Mutating a nanobody against a ubiquitin-like domain

A surface that mixes positive charge with exposed hydrocarbon poses a chemical problem: a binder must cover the nonpolar groups without stripping water from charges it cannot pair. The site studied here, on a ubiquitin-like domain-containing protein from Chlamydomonadales, was such a surface, and the binder was a 121-residue nanobody. All structures and binding effects came from computation, and none from measurement.

Target sequence: MDEGESINVRFRHAAGDLGPFAFSEASSVQVLKDKVFAEWPKDGLWSKEPPSQPADVRLIISGKFLDSAKQLKEYKRDMGEVKPDTVVTMLVHIRPQPAPTKQQGTQTPQKQEQKGCGCIIC

Starting nanobody: QVQLVESGGGLVQPGGSLRLSCAASGIIDILIGMGWYRQAPGKQRELVARSYMDGDTEYADSVKGRFTISRDNDKSTVYLQMNSLKPEDTAVYYCNIEEINYYTGKEYDSWGQGTQVTVSS

Predicted structure:
Amino acid sequence: MDEGESINVRFRHAAGDLGPFAFSEASSVQVLKDKVFAEWPKDGLWSKEPPSQPADVRLIISGKFLDSAKQLKEYKRDMGEVKPDTVVTMLVHIRPQPAPTKQQGTQTPQKQEQKGCGCIIC
Amino acid sequence: QVQLVESGGGLVQPGGSLRLSCAASGIIDILIGMGWYRQAPGKQRELVARSYMDGDTEYADSVKGRFTISRDNDKSTVYLQMNSLKPEDTAVYYCNIEEINYYTGKEYDSWGQGTQVTVSS
């Protein structure tokens, strides 16, 4: 199958991988974030720190955070050689969630739980 | 193995200022962010400020407007400028780096040994 402008993307998170999903190279990064949010599993490790909205999803390729307003093709240099059957891997970081407060707030977001467990969680 | 070297702590009067520095070396995975946590006696360690590599920043409510986090990307150094210090800011301040492993997607933290900040009249 030759789709020409399609890029297959796998999204890697500590809870596992999502996809791969196919995207037009002209898709905005926002479209990718929307897809990750929509496909976010609701069980197991995925439920510990789910995104509350698509904007909470940060995508990383080659050490670079992707800008939501840019198109996927603007990051082609970071993908290596992309053939029709290539699956590009992006890392997923979920923006920490502010905790709800009982006092309706002007509060800034509270610190989110840490991923690398030390003695803090125990 | 990441090494974090903190400096800049000390004793200061209320209303005073201090600047903390943390130099990082040995970063081998994907750097997500650098920041500062603090722990007062009998309390849990809490986030003070974090600077993410995409330019986003995060501050605890109790320090917003008084503390400023910044980074020197060329030297992998993060700074915390602490102004208008209060007795409530007394704690051990820890430098923190968050990395993510490319192959597993797991996030993990590295910590400094801490530097004491004491605000006392």

Residues were numbered sequentially along each chain, not by an antibody scheme. The target's strands presented Arg12, His13, Arg58, Ile60, Leu91 and His93, while its loops supplied Ala14, Gly63, Phe65, Arg95, Pro96 and Lys111. Every mutation was made in the nanobody, and each design was compared with the incumbent, the best design up to that point.

1. Ile32→His in CDR1 and Asp56→Glu in CDR2 produced a large predicted loss. Ile32 had rested against the target's Phe65 and His93, and Asp56 had formed salt bridges with its Arg58 and Arg95. The variant could not be placed reliably, so neither the more polar ring nor the longer acid could be singled out.

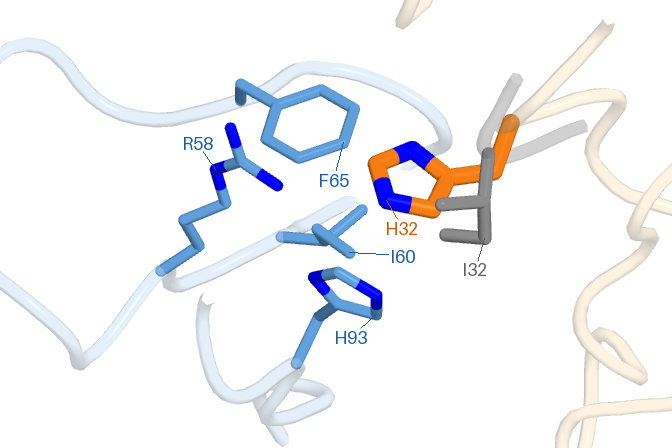
Ile32→His laid onto the earlier pose near target Arg58, Ile60, Phe65 and His93, with the old side chain gray, the new one orange and target residues blue. Only one of the repeated predictions is pictured each time, with dashes for its possible hydrogen bonds; a bond that most other predictions lack is treated as absent in the text.

2. Asp54→Leu in CDR2 was predicted to be severely damaging. The aspartate had paired with target Arg58 while lying against Phe65, and without it no dependable binding geometry emerged. Leucine is similar in shape but uncharged, which suggested that the carboxylate mattered.

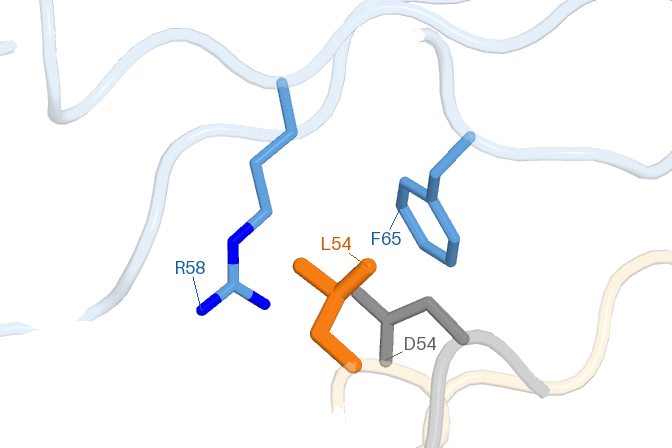
Asp54→Leu beside target Arg58 and Phe65.

3. With Gly105→Ala and Asp109→Tyr in CDR3, the modelled interface improved, and this design became the incumbent. Gly105 had made a backbone hydrogen bond with target Ala14; in a shifted pose, alanine instead nestled against Arg12, His13 and Leu91. Asp109 had only grazed target Gln114, and tyrosine found no lasting partner. The nanobody's Glu98 also gained a hydrogen bond to target His93. The new methyl group plausibly helped, although its effect was not isolated.

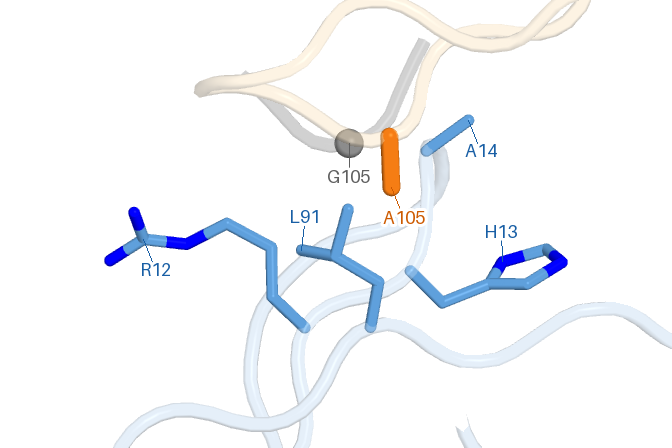
Gly105→Ala among target Arg12, His13, Ala14 and Leu91.

4. Tyr52→Ser in CDR2 was predicted to be tolerated, leaving the incumbent in place. Ring packing against target Arg58 gave way to a hydrogen bond with the same residue, and the nanobody's Asp54 gained a salt bridge to target Arg95. These polar contacts may have offset the lost surface.

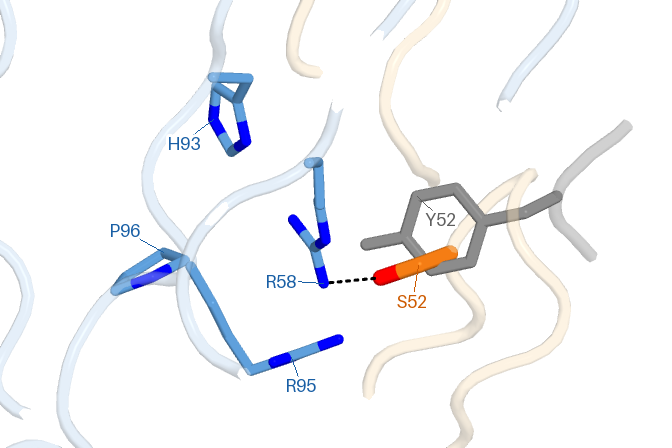
Tyr52→Ser near target Arg58, His93, Arg95 and Pro96.

5. Tyr52→Trp and Glu58→Asp in CDR2 gave a predicted gain and were both carried forward. Tryptophan kept the contact with target Arg58 and extended it to His93 and Pro96. Whereas Glu58 had merely brushed Pro96, the shorter aspartate formed a salt bridge with target Arg95 as the pose adjusted. Broader ring packing, the added charge pair or both could have been responsible.

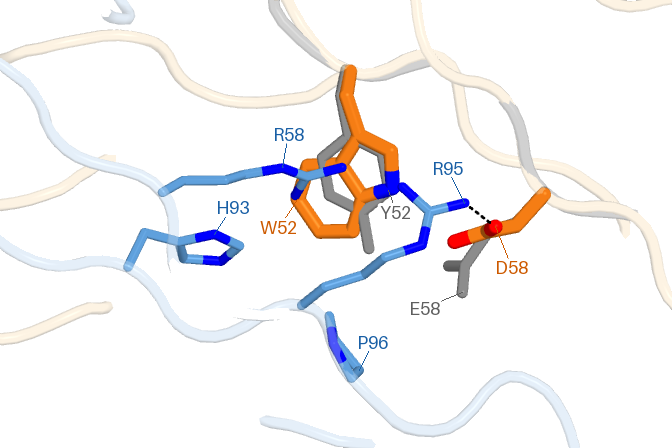
Tyr52→Trp and Glu58→Asp near target Arg58, His93, Arg95 and Pro96, with the old binder laid onto the new pose.

6. Ala105→Asp in CDR3 made the modelled interaction much weaker. Alanine had fitted against target Arg12 and His13, but the variant had no trustworthy pose. Despite the nearby arginine, the space was perhaps too tight or too shielded from water for a carboxylate.

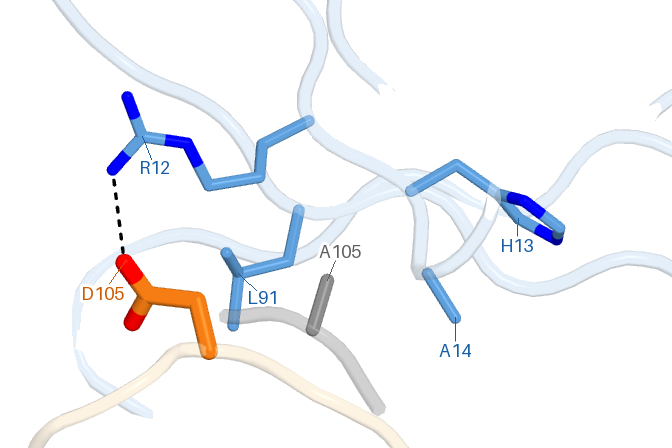
Ala105→Asp near target Arg12, His13, Ala14 and Leu91.

7. The design carrying Asp54→Tyr in CDR2 and Tyr109→Phe in CDR3 was inferior by the score. Tyr54 lay against target Arg58 and Phe65 and hydrogen-bonded to His93, but the salt bridge was gone. Position 109 went from glancing contacts to nothing steady, and the nanobody's Glu107 approached the like-charged target Glu49. The missing ion pair was a likely contributor, as in design 2.

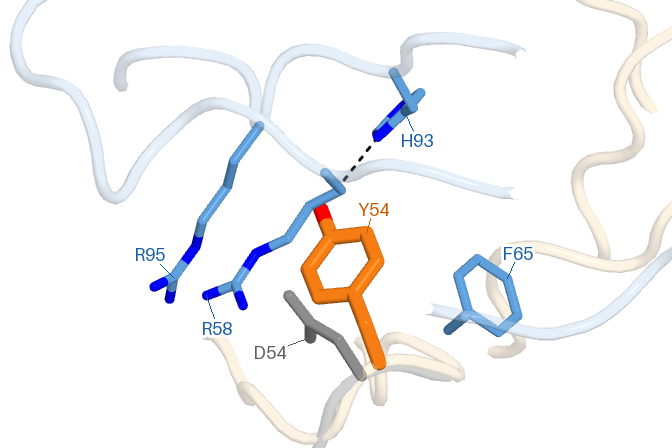
Asp54→Tyr near target Arg58, Phe65, His93 and Arg95, with the old binder laid onto the new pose.

8. Ile100→Met in CDR3 was predicted to be advantageous and established a new incumbent. Isoleucine had packed against target Leu91, whereas methionine also reached Ile60 and His93. Its longer, flexible, unbranched chain appeared to follow this largely nonpolar strand surface more closely. In the accompanying shift, the nanobody's Tyr109 settled against target Lys111.

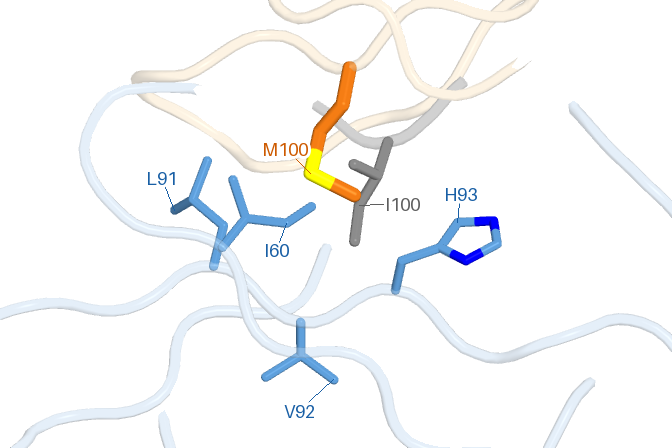
Ile100→Met over target Ile60, Leu91, Val92 and His93.

9. After Asp54→Ile in CDR2, the modelled interface deteriorated. Isoleucine still touched target Arg58 and Phe65 but could form no salt bridge. Together with the leucine and tyrosine variants, this implied that packing could not replace negative charge here.

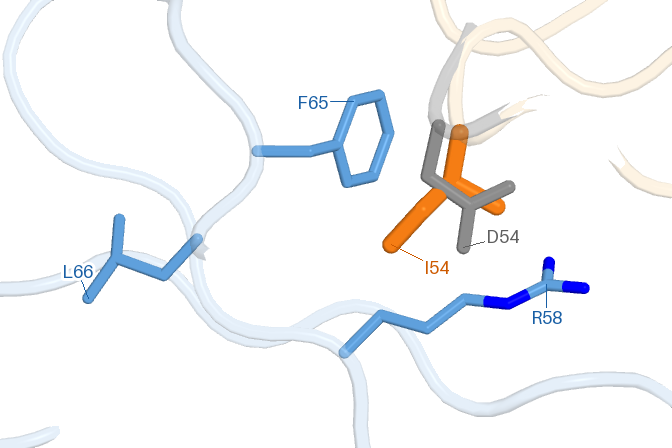
Asp54→Ile beside target Arg58, Phe65 and Leu66.

10. Ile30→Ser in CDR1 and Tyr109→His in CDR3 led to a predicted loss. Ile30 had covered target Ile60 and Gly63, which the small, polar serine scarcely reached, and histidine did not keep the contact with target Lys111. The shifted nanobody also lost its salt bridges from Asp58 and Glu107, so the cause could not be localized.

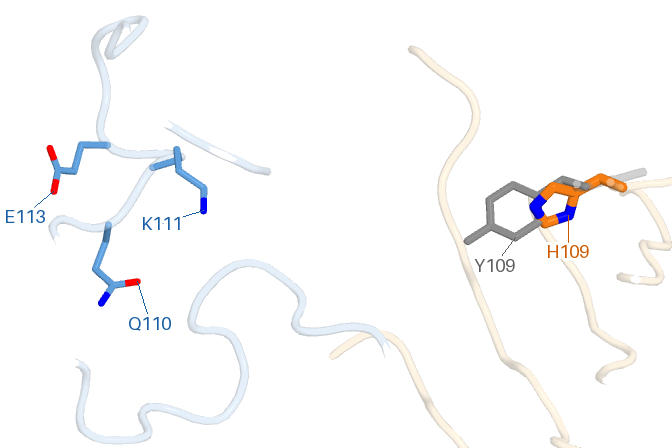
Tyr109→His near target Gln110, Lys111 and Glu113.

11. Leu31→Met in CDR1 with Asp56→Trp in CDR2 weakened the modelled interaction. Position 31 remained at the fringe of target Phe65. Tryptophan leaned on target Arg95 but gave up the aspartate's salt bridges to Arg58 and Arg95, probably the costlier change. Contacts from CDR3 to target Lys111 also lapsed.

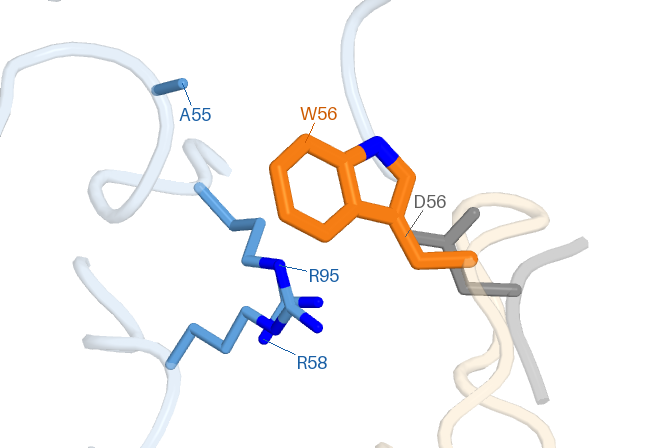
Asp56→Trp near target Ala55, Arg58 and Arg95.

12. Ile30→His in CDR1 and Glu98→Tyr in CDR3 were together predicted to be highly damaging. Histidine stayed against target Gly63 but lost Ile60. Glu98 had hydrogen-bonded to target His93 and paired with Lys111, whereas tyrosine held no consistent contact. Both nonpolar packing and charge pairing had been removed, and either may have dominated.

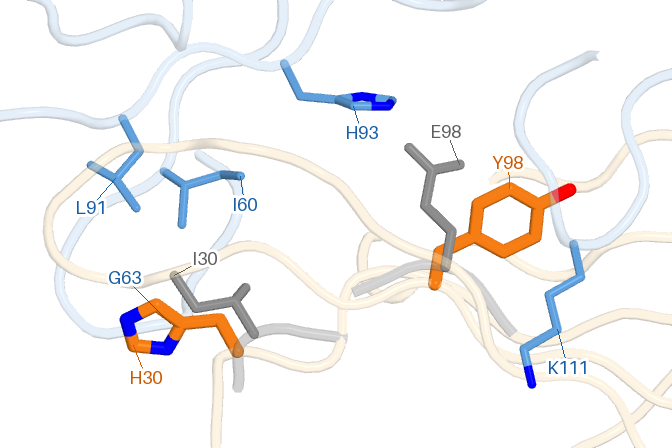
Ile30→His and Glu98→Tyr with target Ile60, Gly63, Leu91, His93 and Lys111.

13. Combining Ile30→Gln in CDR1 with Asp58→Tyr in CDR2 proved inferior by the score. Glutamine lay against target Ile60 and Leu91 and hydrogen-bonded to the Gly63 backbone. Tyr58 traded the salt bridge with target Arg95 for contact with target Gln107, while the nanobody's Trp52 and Met100 lost some packing. The new contacts apparently did not repay these losses.

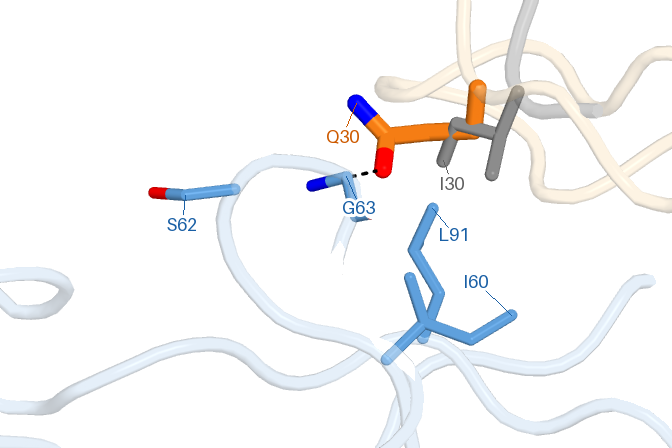
Ile30→Gln near target Ile60, Ser62, Gly63 and Leu91.

14. With Thr104→His and Ala105→Val in CDR3, the modelled interface deteriorated sharply. Position 104 lost its faint contacts. Valine retained target Arg12 and His13 and added Leu91, but the nanobody's Tyr103 lost its backbone hydrogen bond to Arg12. As with aspartate, extra bulk at 105 may have been hard to accommodate, although His104 could have contributed.

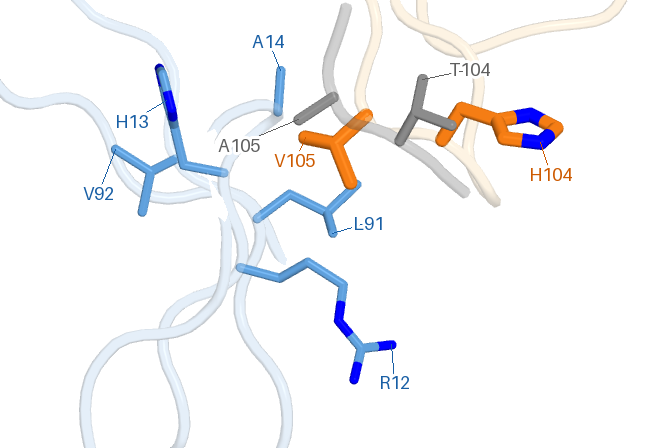
Ala105→Val and Thr104→His near target Arg12, His13, Ala14, Leu91 and Val92.

15. Tyr108→Phe and Tyr109→Asn in CDR3 left the predicted interaction essentially unchanged and were not retained. The tyrosines had rested on target Gln114 and Lys111, respectively, and neither replacement held a stable contact. This peripheral packing therefore seemed to contribute little.

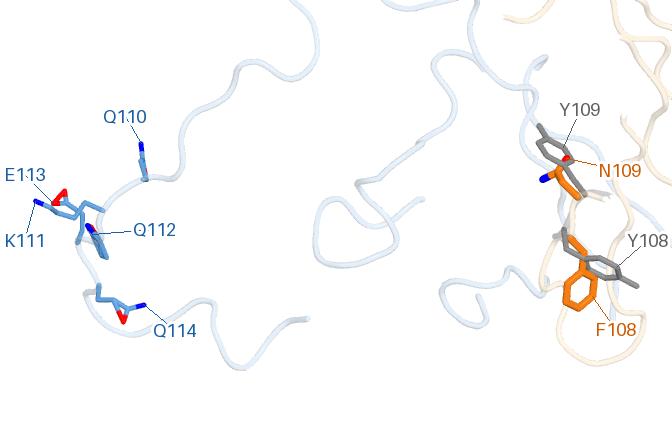
Tyr108→Phe and Tyr109→Asn beside the target segment from Gln110 to Gln114.

16. Tyr103→Asp and Thr104→Ile in CDR3 were predicted to be tolerated, and the incumbent stood. Asp103 preserved the hydrogen bond to target Arg12, presumably because that bond used the backbone. Ile104, like threonine, only skimmed the target. The nanobody's Glu107 and Tyr109 lost contact with target Lys111 at no evident net cost.

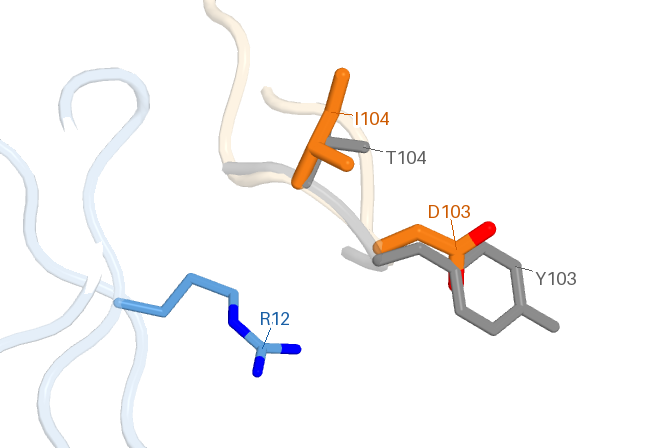
Tyr103→Asp and Thr104→Ile beside target Arg12.

Design 8 was the best overall. It carried Tyr52→Trp, Glu58→Asp, Ile100→Met, Gly105→Ala and Asp109→Tyr, and showed a large predicted gain over the starting nanobody, with a confidently modelled interface.

Final nanobody: QVQLVESGGGLVQPGGSLRLSCAASGIIDILIGMGWYRQAPGKQRELVARSWMDGDTDYADSVKGRFTISRDNDKSTVYLQMNSLKPEDTAVYYCNIEEMNYYTAKEYYSWGQGTQVTVSS

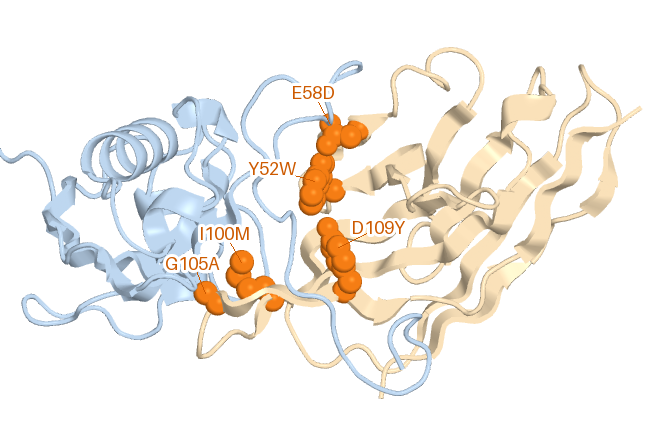
The final complex, with the target pale blue, the nanobody pale orange and side chains that differ from the start as orange spheres.

For this target, the predictions favored charge pairing alongside close nonpolar packing. Nanobody aspartates at 54, 56 and 58 complemented target Arg58 and Arg95, with the clearest evidence at 54, and Glu98 engaged target His93 and Lys111. Methionine was preferred to isoleucine at 100, over target Ile60, Leu91 and His93. Paired mutations gave less direct support for isoleucines at 30 and 32, tryptophan at 52 and the small alanine at 105, while the side chains at 103, 108 and 109 appeared more permissive. The predictions argued against exchanging the interface acids for hydrophobic or aromatic residues, making the CDR1 isoleucines polar, or placing charge or bulk at 105.